The target is the molybdopterin synthase sulfur carrier subunit from core chlorophytes.

Target sequence: MVDVTVLFFARSRELSGTSEARISLQPGSTTKTLMQQLLSQYPQLEELQGNFVFSLNQEYLGVDEEQQLKSGDEVAVIPPISGG

Starting nanobody, numbered sequentially along the chain: QVQLVESGGGLVQPGGSLRLSCAASGSISRLDAMGWYRQAPGEQRESVASMDFFGNTKYADSVKGRFTISRDNAKNTVALQMNSLKPEDTAVYYCHALRYGRDGDYHYWGQGTQVTVSS

The predicted pose of the binder on its target:
Amino acid sequence: MVDVTVLFFARSRELSGTSEARISLQPGSTTKTLMQQLLSQYPQLEELQGNFVFSLNQEYLGVDEEQQLKSGDEVAVIPPISGG
Amino acid sequence: QVQLVESGGGLVQPGGSLRLSCAASGSISRLDAMGWYRQAPGEQRESVASMDFFGNTKYADSVKGRFTISRDNAKNTVALQMNSLKPEDTAVYYCHALRYGRDGDYHYWGQGTQVTVSS
Repeated sequence: MVDVTVLFFARSRELSGTSEARISLQPGSTTKTLMQQLLSQYPQLEELQGNFVFSLNQEYLGVDEEQQLKSGDEVAVIPPISGG
Repeated sequence: QVQLVESGGGLVQPGGSLRLSCAASGSISRLDAMGWYRQAPGEQRESVASMDFFGNTKYADSVKGRFTISRDNAKNTVALQMNSLKPEDTAVYYCHALRYGRDGDYHYWGQGTQVTVSS
């Protein structure tokens, strides 16, 4: 199993109901696999309509960028800023 | 350490324009948002405009349509084009940057630049 830490910031924290989650994935899983699992476990993230991005170990990923995950990786869910 | 350096403030007549600039430097590779706050004497510091890494913006109602924020992510710079300036815009303007963190968010501030709108 690949164990990653997911951090939820800003609106994604509100929508997920937590600041942090530990997610276990099959070996060979990628950031796209993680995205699908997060949307399944936290369906309210669909409110962001795919407008959130990942940061993998503090580096932004592009919208179509896919990276393999390894245990100990830290993935942040970063939504767009919104009006206030 | 992140350092923010502002420039572009000054004295201008009502209806005039100014462009503020801010450059971030230091050992940080990711700033999740950059923007501008302002504070007039005796008032609370208020958000004026901000932009996240992806170009989404947020403006105070009092400046919408008059101020435009822009950001260059490669250079870690942010600018504020201020048009149709009013005496009410007189304040010290502070560059601001935000980085989300596991143990709390990090806020970085510049030293401030004075904008005075007066005849």

All structures and effects on binding described here are computed, not measured.

What does G101S, in the binder's CDR3, do to the starting design?

It is predicted to improve binding, and this mutant becomes the parent, the design on which further mutations are made. Ser101 only grazes target Phe9, as the glycine does, and binder Arg99 loses its hydrogen bond to target Gln58. The contacts do not explain the gain.

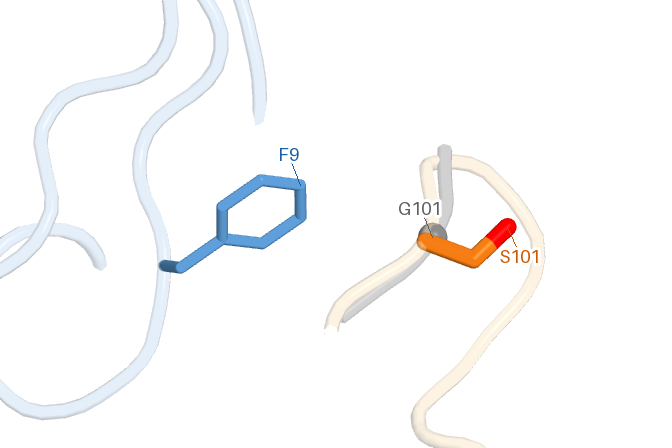
G101S beside target Phe9, with the old side chain in gray, the new one in orange and target residues in blue. Each close-up shows one of several predicted models, with close polar atoms joined by dashes; the description keeps to bonds found in a majority of the models.

How does the parent respond to M51N and F53Y, both in CDR2?

The mutant scores below it and is set aside. Binder position 51 brushes target Ile81 as either methionine or asparagine, and binder Tyr53 rests against target Tyr60 as the phenylalanine does. Both mutations add polarity without gaining a hydrogen bond to the target, which may be the cost, although neither is tested alone.

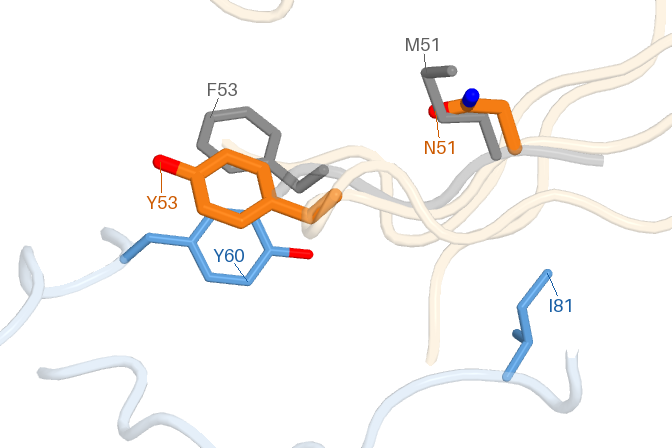
F53Y and M51N with target Tyr60 and Ile81.

What follows from combining N56V and T57L in CDR2 with R102V in CDR3?

The combination is predicted to be strongly deleterious, and the mutant cannot be placed reliably on the target. In the parent, binder Asn56 lies against target Pro80, while binder Thr57 makes only glancing contact. Binder Arg102 rests on target Leu7 and forms salt bridges with target Glu20 and Glu74. Valine has no charge to offer these acids, a plausible cause that cannot be separated from the CDR2 mutations.

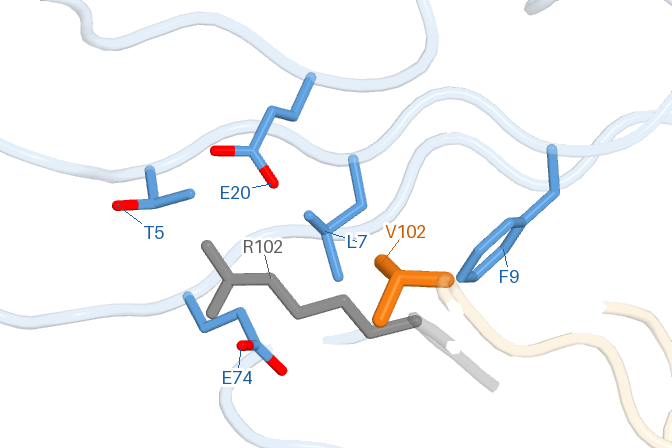
R102V with target Thr5, Leu7, Phe9, Glu20 and Glu74.

Where does a mutant with R30N in CDR1 and N56F in CDR2 stand?

It comes out far behind in the prediction. Binder Asn30 still meets target Tyr60 and binder Phe56 still meets target Pro80, while binder Lys58 loses touch with target Gly83. Shortening and neutralizing the arginine could matter, as could placing a bulky ring at position 56, but the small change in contacts does not settle it.

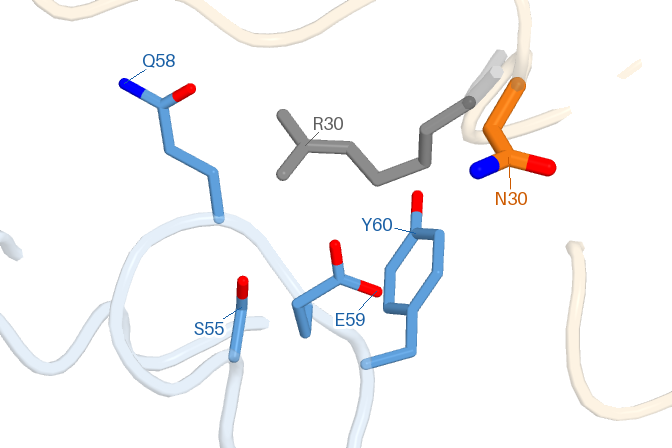
R30N with target Ser55, Gln58, Glu59 and Tyr60.

What is the effect of F53I, which trades a CDR2 ring for a branched aliphatic side chain?

The modelled interface deteriorates, so the parent stays. Binder Ile53 keeps the contact with target Tyr60, and binder Leu31 and Asp32 gain backbone hydrogen bonds to that tyrosine. However, binder Phe54 leaves target Tyr60 and picks up target Phe52, and binder Lys58 parts from target Gly83. In this background, the lost packing seems to outweigh the new bonds.

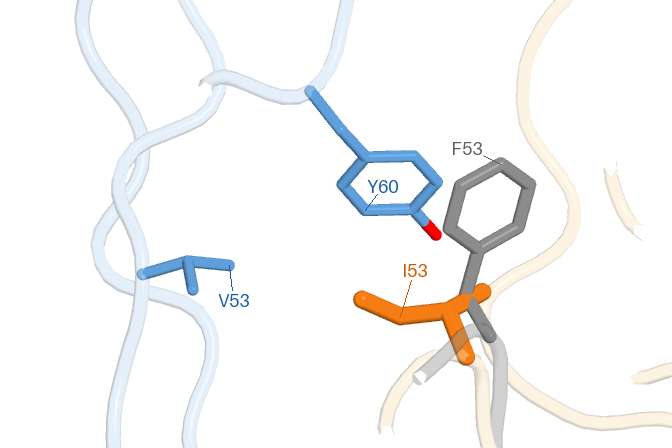
F53I with target Val53 and Tyr60.

How do Y59S in CDR2 and R102W in CDR3 fare together?

They are predicted to impair binding severely. Binder position 59 has no lasting contact with the target as either residue. Binder Trp102 merely skims target Leu7 and Phe9, and the arginine's salt bridges to target Glu20 and Glu74 are gone. This suggests that bulk cannot replace positive charge beside these acidic strand residues, though Y59S could also disturb the nanobody itself.

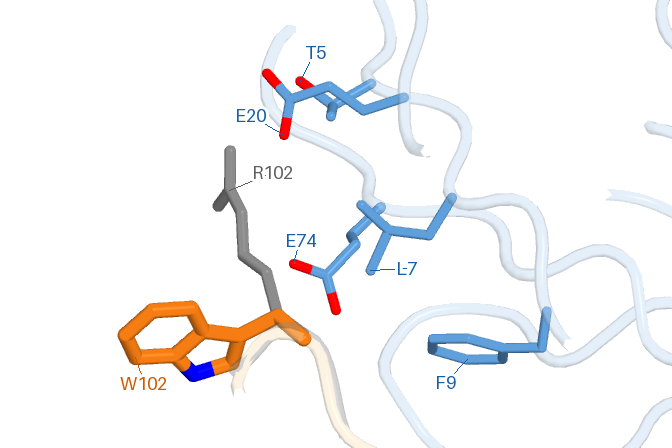
R102W with target Thr5, Leu7, Phe9, Glu20 and Glu74.

What happens when neighbouring CDR3 residues change through Y100F and S101L?

The mutant scores far below the parent, and no dependable binding arrangement emerges. In the parent, binder Tyr100 covers a hydrophobic patch made of target Phe9, Ala10 and Ile78, with binder Ser101 at its edge. Phenylalanine removes the tyrosine's hydroxyl, and leucine adds bulk that might crowd the loop. Either or both could be responsible.

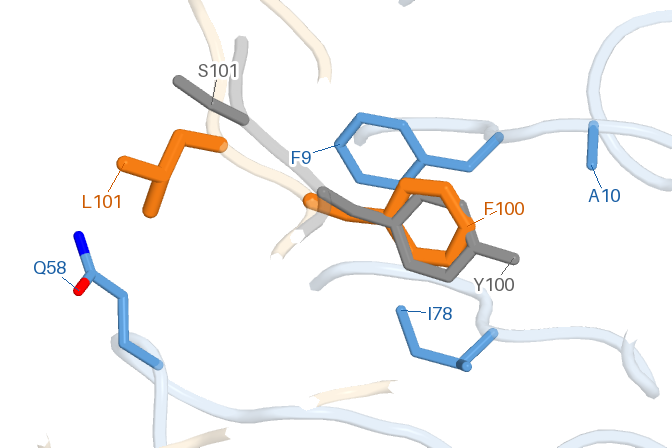
Y100F and S101L with target Phe9, Ala10, Gln58 and Ile78.

What does R30H do on its own in CDR1?

It is predicted to be deleterious. Binder His30 retains the arginine's contact with target Tyr60 and adds one with target Gln58, so lost contacts do not account for the result. Histidine is shorter and mostly uncharged, and the site may prefer the reach and hydrogen-bonding capacity of arginine's guanidinium group.

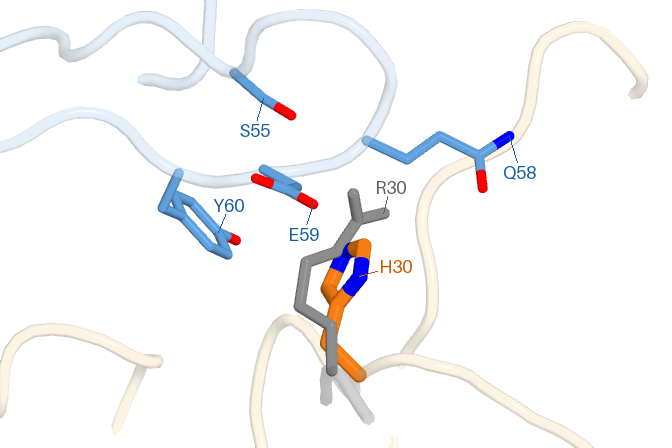
R30H with target Ser55, Gln58, Glu59 and Tyr60.

How does a mutant carrying D32G in CDR1 with D52P and K58L in CDR2 compare?

It falls far behind in the prediction, with no trustworthy placement on the target. In the parent, binder Asp32 hydrogen-bonds to target Tyr60, binder Asp52 bonds to the backbone of target Ile81, and binder Lys58 lies along target Ser82 and Gly83. None of the replacements can form a side-chain hydrogen bond, and glycine and proline may also reshape the loops. Their separate effects are unknown.

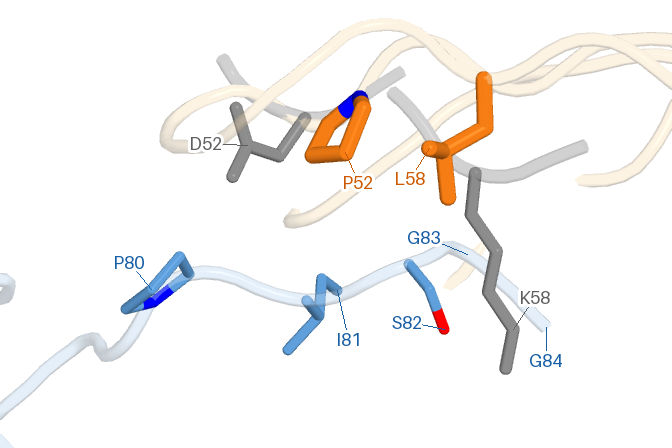
K58L and D52P with the target's tail from Pro80 to Gly84.

What comes of one mutation in each CDR: I28T, F53I and Y100M?

The modelled interface improves, and this mutant is the new parent. The binder shifts on the target. Its Met100 keeps the tyrosine's contacts with target Phe9 and Ile78 but exchanges target Ala10 for Ile81. Binder Thr28 just reaches target Gln58, where the isoleucine has no steady contact, and binder Ile53 stays on target Tyr60.

The backbone hydrogen bonds from binder Leu31 and Asp32 to target Tyr60 appear again. Binder Phe54 trades target Tyr60 for Asn51, and binder Asp52 stops packing against target Ile81. Since F53I alone scores below its parent, the gain presumably depends on the other mutations, perhaps because a flexible aliphatic chain fits the hydrophobic patch well.

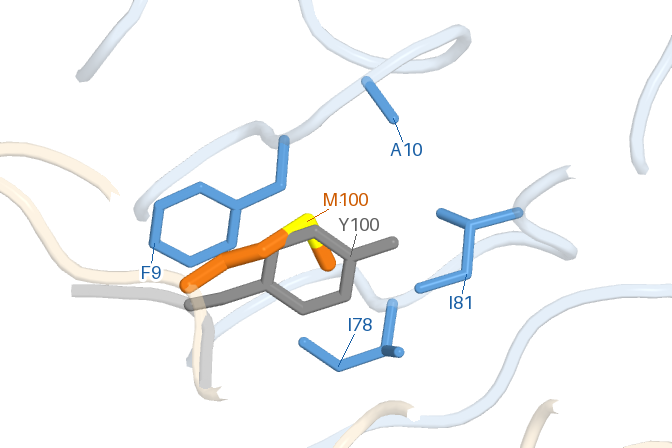
Y100M with target Phe9, Ala10, Ile78 and Ile81.

How does this parent take R30N as a single CDR1 mutation?

The change is predicted to impair binding. Binder Arg30 now packs against target Gln58 and Tyr60 and hydrogen-bonds to the glutamine. Asparagine keeps the packing but bonds to target Ser55 instead, and binder Ser50 gains a hydrogen bond to target Ser82. These new bonds apparently do not make up for the long, charged side chain.

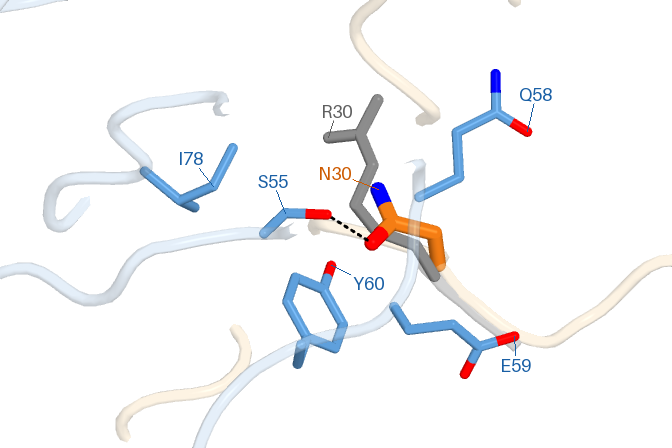
R30N with target Ser55, Gln58, Glu59, Tyr60 and Ile78.

What if D32S in CDR1 is paired with R99Q in CDR3?

The modelled interface deteriorates sharply. Binder Asp32 holds target Tyr60 through both backbone and side-chain hydrogen bonds, whereas serine hardly reaches it. Binder position 99 gives up only a faint contact with target Gln58. Elsewhere, binder Arg30 leaves target Tyr60 and engages target Ser55 and Glu74, binder Phe54 loses target Asn51, and binder Met100 loses target Ile81. The contacts point toward the missing aspartate, but R99Q may contribute.

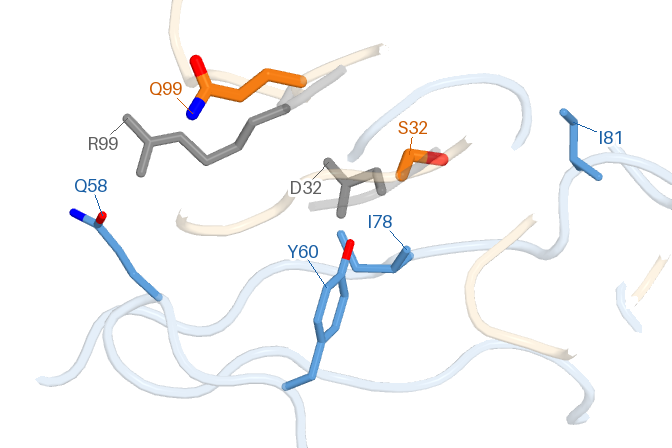
D32S and R99Q with target Gln58, Tyr60, Ile78 and Ile81.

What does I53L, a swap between isomers in CDR2, do?

The mutant comes out behind in the prediction. Both side chains sit against target Tyr60, so the contacts offer no explanation. Leucine branches one carbon farther from the backbone than isoleucine, and with size and hydrophobicity nearly equal, shape is the likely difference.

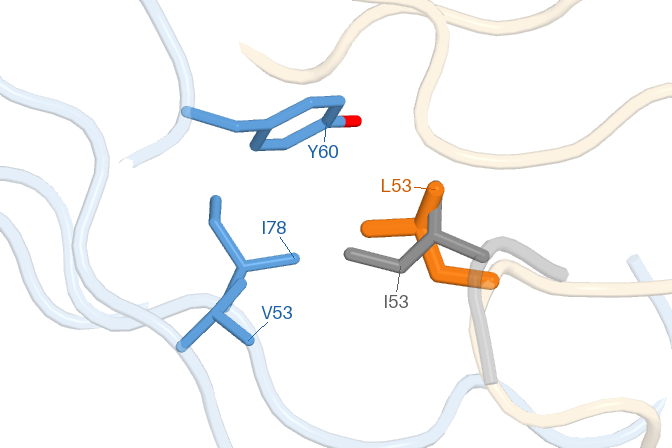
I53L with target Val53, Tyr60 and Ile78.

What is the result of shortening two CDR3 residues with M100V and S101G?

The pair is predicted to be beneficial and is carried forward as the parent. Binder Val100 keeps target Phe9 and Ile81 but releases Ile78, while the restored binder Gly101 grazes target Phe9 as the serine does. Binder Arg30 gains packing with target Ser55, and binder Asp32 with target Ile81. Tyr37, in the binder's framework, forms a hydrogen bond to the backbone of target Gly83.

In exchange, binder Asp52 loses its bond to the backbone of target Ile81, and binder Arg102 its salt bridge with target Glu74. A less bulky CDR3 may let the rest of the binder settle more favorably. The earlier advantage of serine at position 101 either depends on its surroundings or is outweighed here.

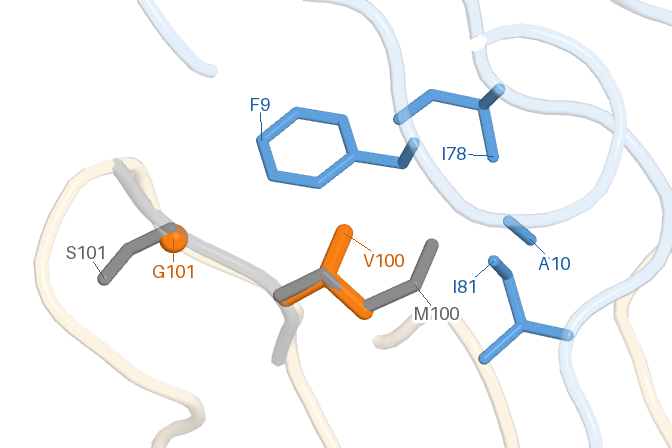
M100V and S101G with target Phe9, Ala10, Ile78 and Ile81.

How do L98I and G101Q, both in CDR3, affect the new parent?

Together they are predicted to be neutral, and the parent is kept. Binder position 98 moves its packing from target Ile81 to Gly83, binder Gln101 forms a hydrogen bond to target Gln58, and binder Arg30 loses target Ser55. The new polar contact may roughly offset the lost packing.

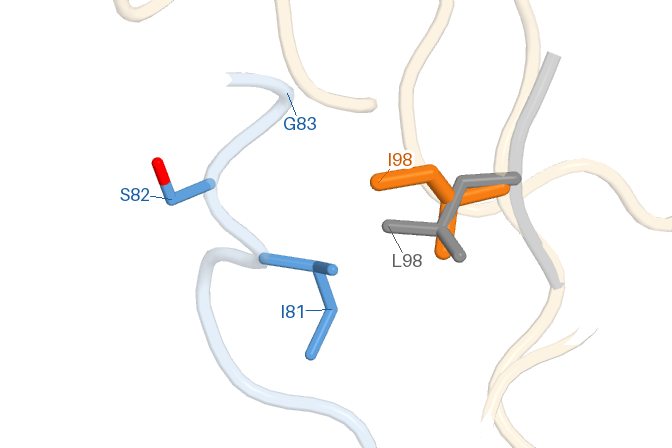
L98I with target Ile81, Ser82 and Gly83.

What about R30K, which exchanges one positive CDR1 side chain for another?

This mutant scores far below the parent. Binder Lys30 keeps the packing with target Ser55, Gln58 and Tyr60 and adds Ile78, but it lacks the arginine's hydrogen bond to target Gln58. The hold on the target's tail also changes. Binder Tyr37 and Lys58 lose their bonds to the backbone of target Gly83 and Gly84, respectively, and binder Asp52 leaves target Pro80 while regaining its bond to Ile81. Charge alone seems insufficient at position 30, which suggests a role for the flat guanidinium group and its several hydrogen-bond donors.

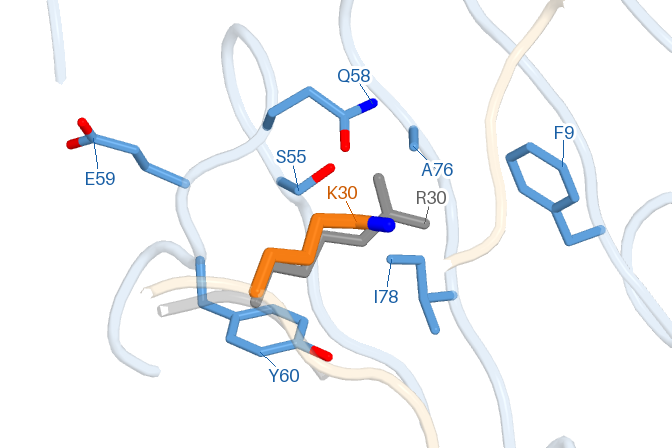
R30K with target Ser55, Gln58, Tyr60, Ile78 and nearby residues.

Where do L31I in CDR1 and V100F in CDR3 leave the design?

They are predicted to impair binding and are not kept. Binder Ile31 preserves the backbone hydrogen bond to target Tyr60. Binder Phe100 covers target Phe9, Ala10 and Ile78, like the original tyrosine, but gives up target Ile81. Binder Ser29 gains contacts with target Gln58 and Glu59, and binder Arg30 trades target Ser55 for Ile78. Meanwhile, binder Asp32 loses target Ile81 and binder Tyr37 loses its bond to target Gly83. A ring at position 100 may hold the binder away from the target's tail, though an effect of L31I cannot be excluded.

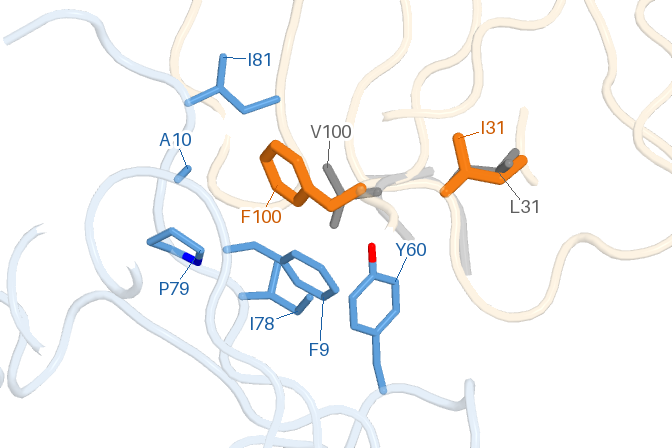
V100F and L31I with target Phe9, Ala10, Tyr60, Ile78, Pro79 and Ile81.

The best design overall is the parent produced by M100V and S101G. It differs from the start by I28T, F53I and Y100V, comes out far ahead of it in the prediction, and has a confidently modelled interface.

Final sequence: QVQLVESGGGLVQPGGSLRLSCAASGSTSRLDAMGWYRQAPGEQRESVASMDIFGNTKYADSVKGRFTISRDNAKNTVALQMNSLKPEDTAVYYCHALRVGRDGDYHYWGQGTQVTVSS

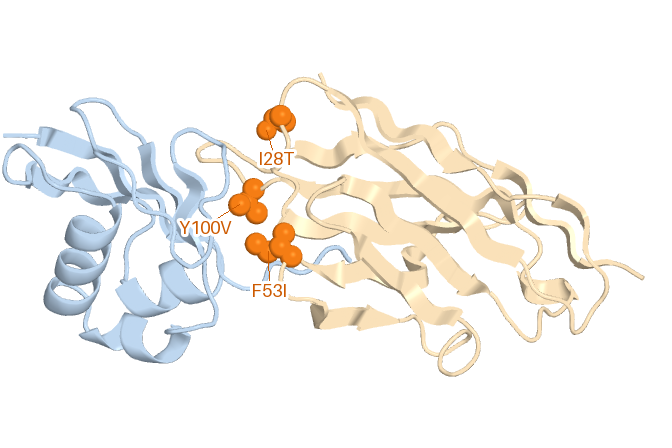
The final complex, with the target in pale blue, the binder in pale orange and the side chains that differ from the start as orange spheres.

The predictions favor a binder that surrounds target Tyr60, with backbone hydrogen bonds from binder positions 31 and 32, a side-chain bond from Asp32, and packing from Arg30 and a hydrophobic residue at 53. Isoleucine is preferred to leucine there, but displaces phenylalanine only alongside other mutations. In CDR3, they favor an aliphatic residue at 100 that spans target Phe9 and Ile81, best seen as valine followed by glycine, and an arginine at 102 that lies on target Leu7 and pairs with target Glu20. Binder Phe54 supplies a ring against target Asn51 to Val53, Pro79 and Pro80. Along the target's tail, binder Leu98 packs against target Ile81, while binder Tyr37 and Lys58 offer hydrogen bonds to the backbone of the terminal glycines.

The clearest thing to avoid is replacing binder Arg30, since histidine, asparagine and even lysine are each predicted to impair binding. On the less direct evidence of combined mutations, the predictions also disfavor removing binder Asp32 or Arg102, stripping the polar side chains that face the target's tail, and placing phenylalanine at binder position 100.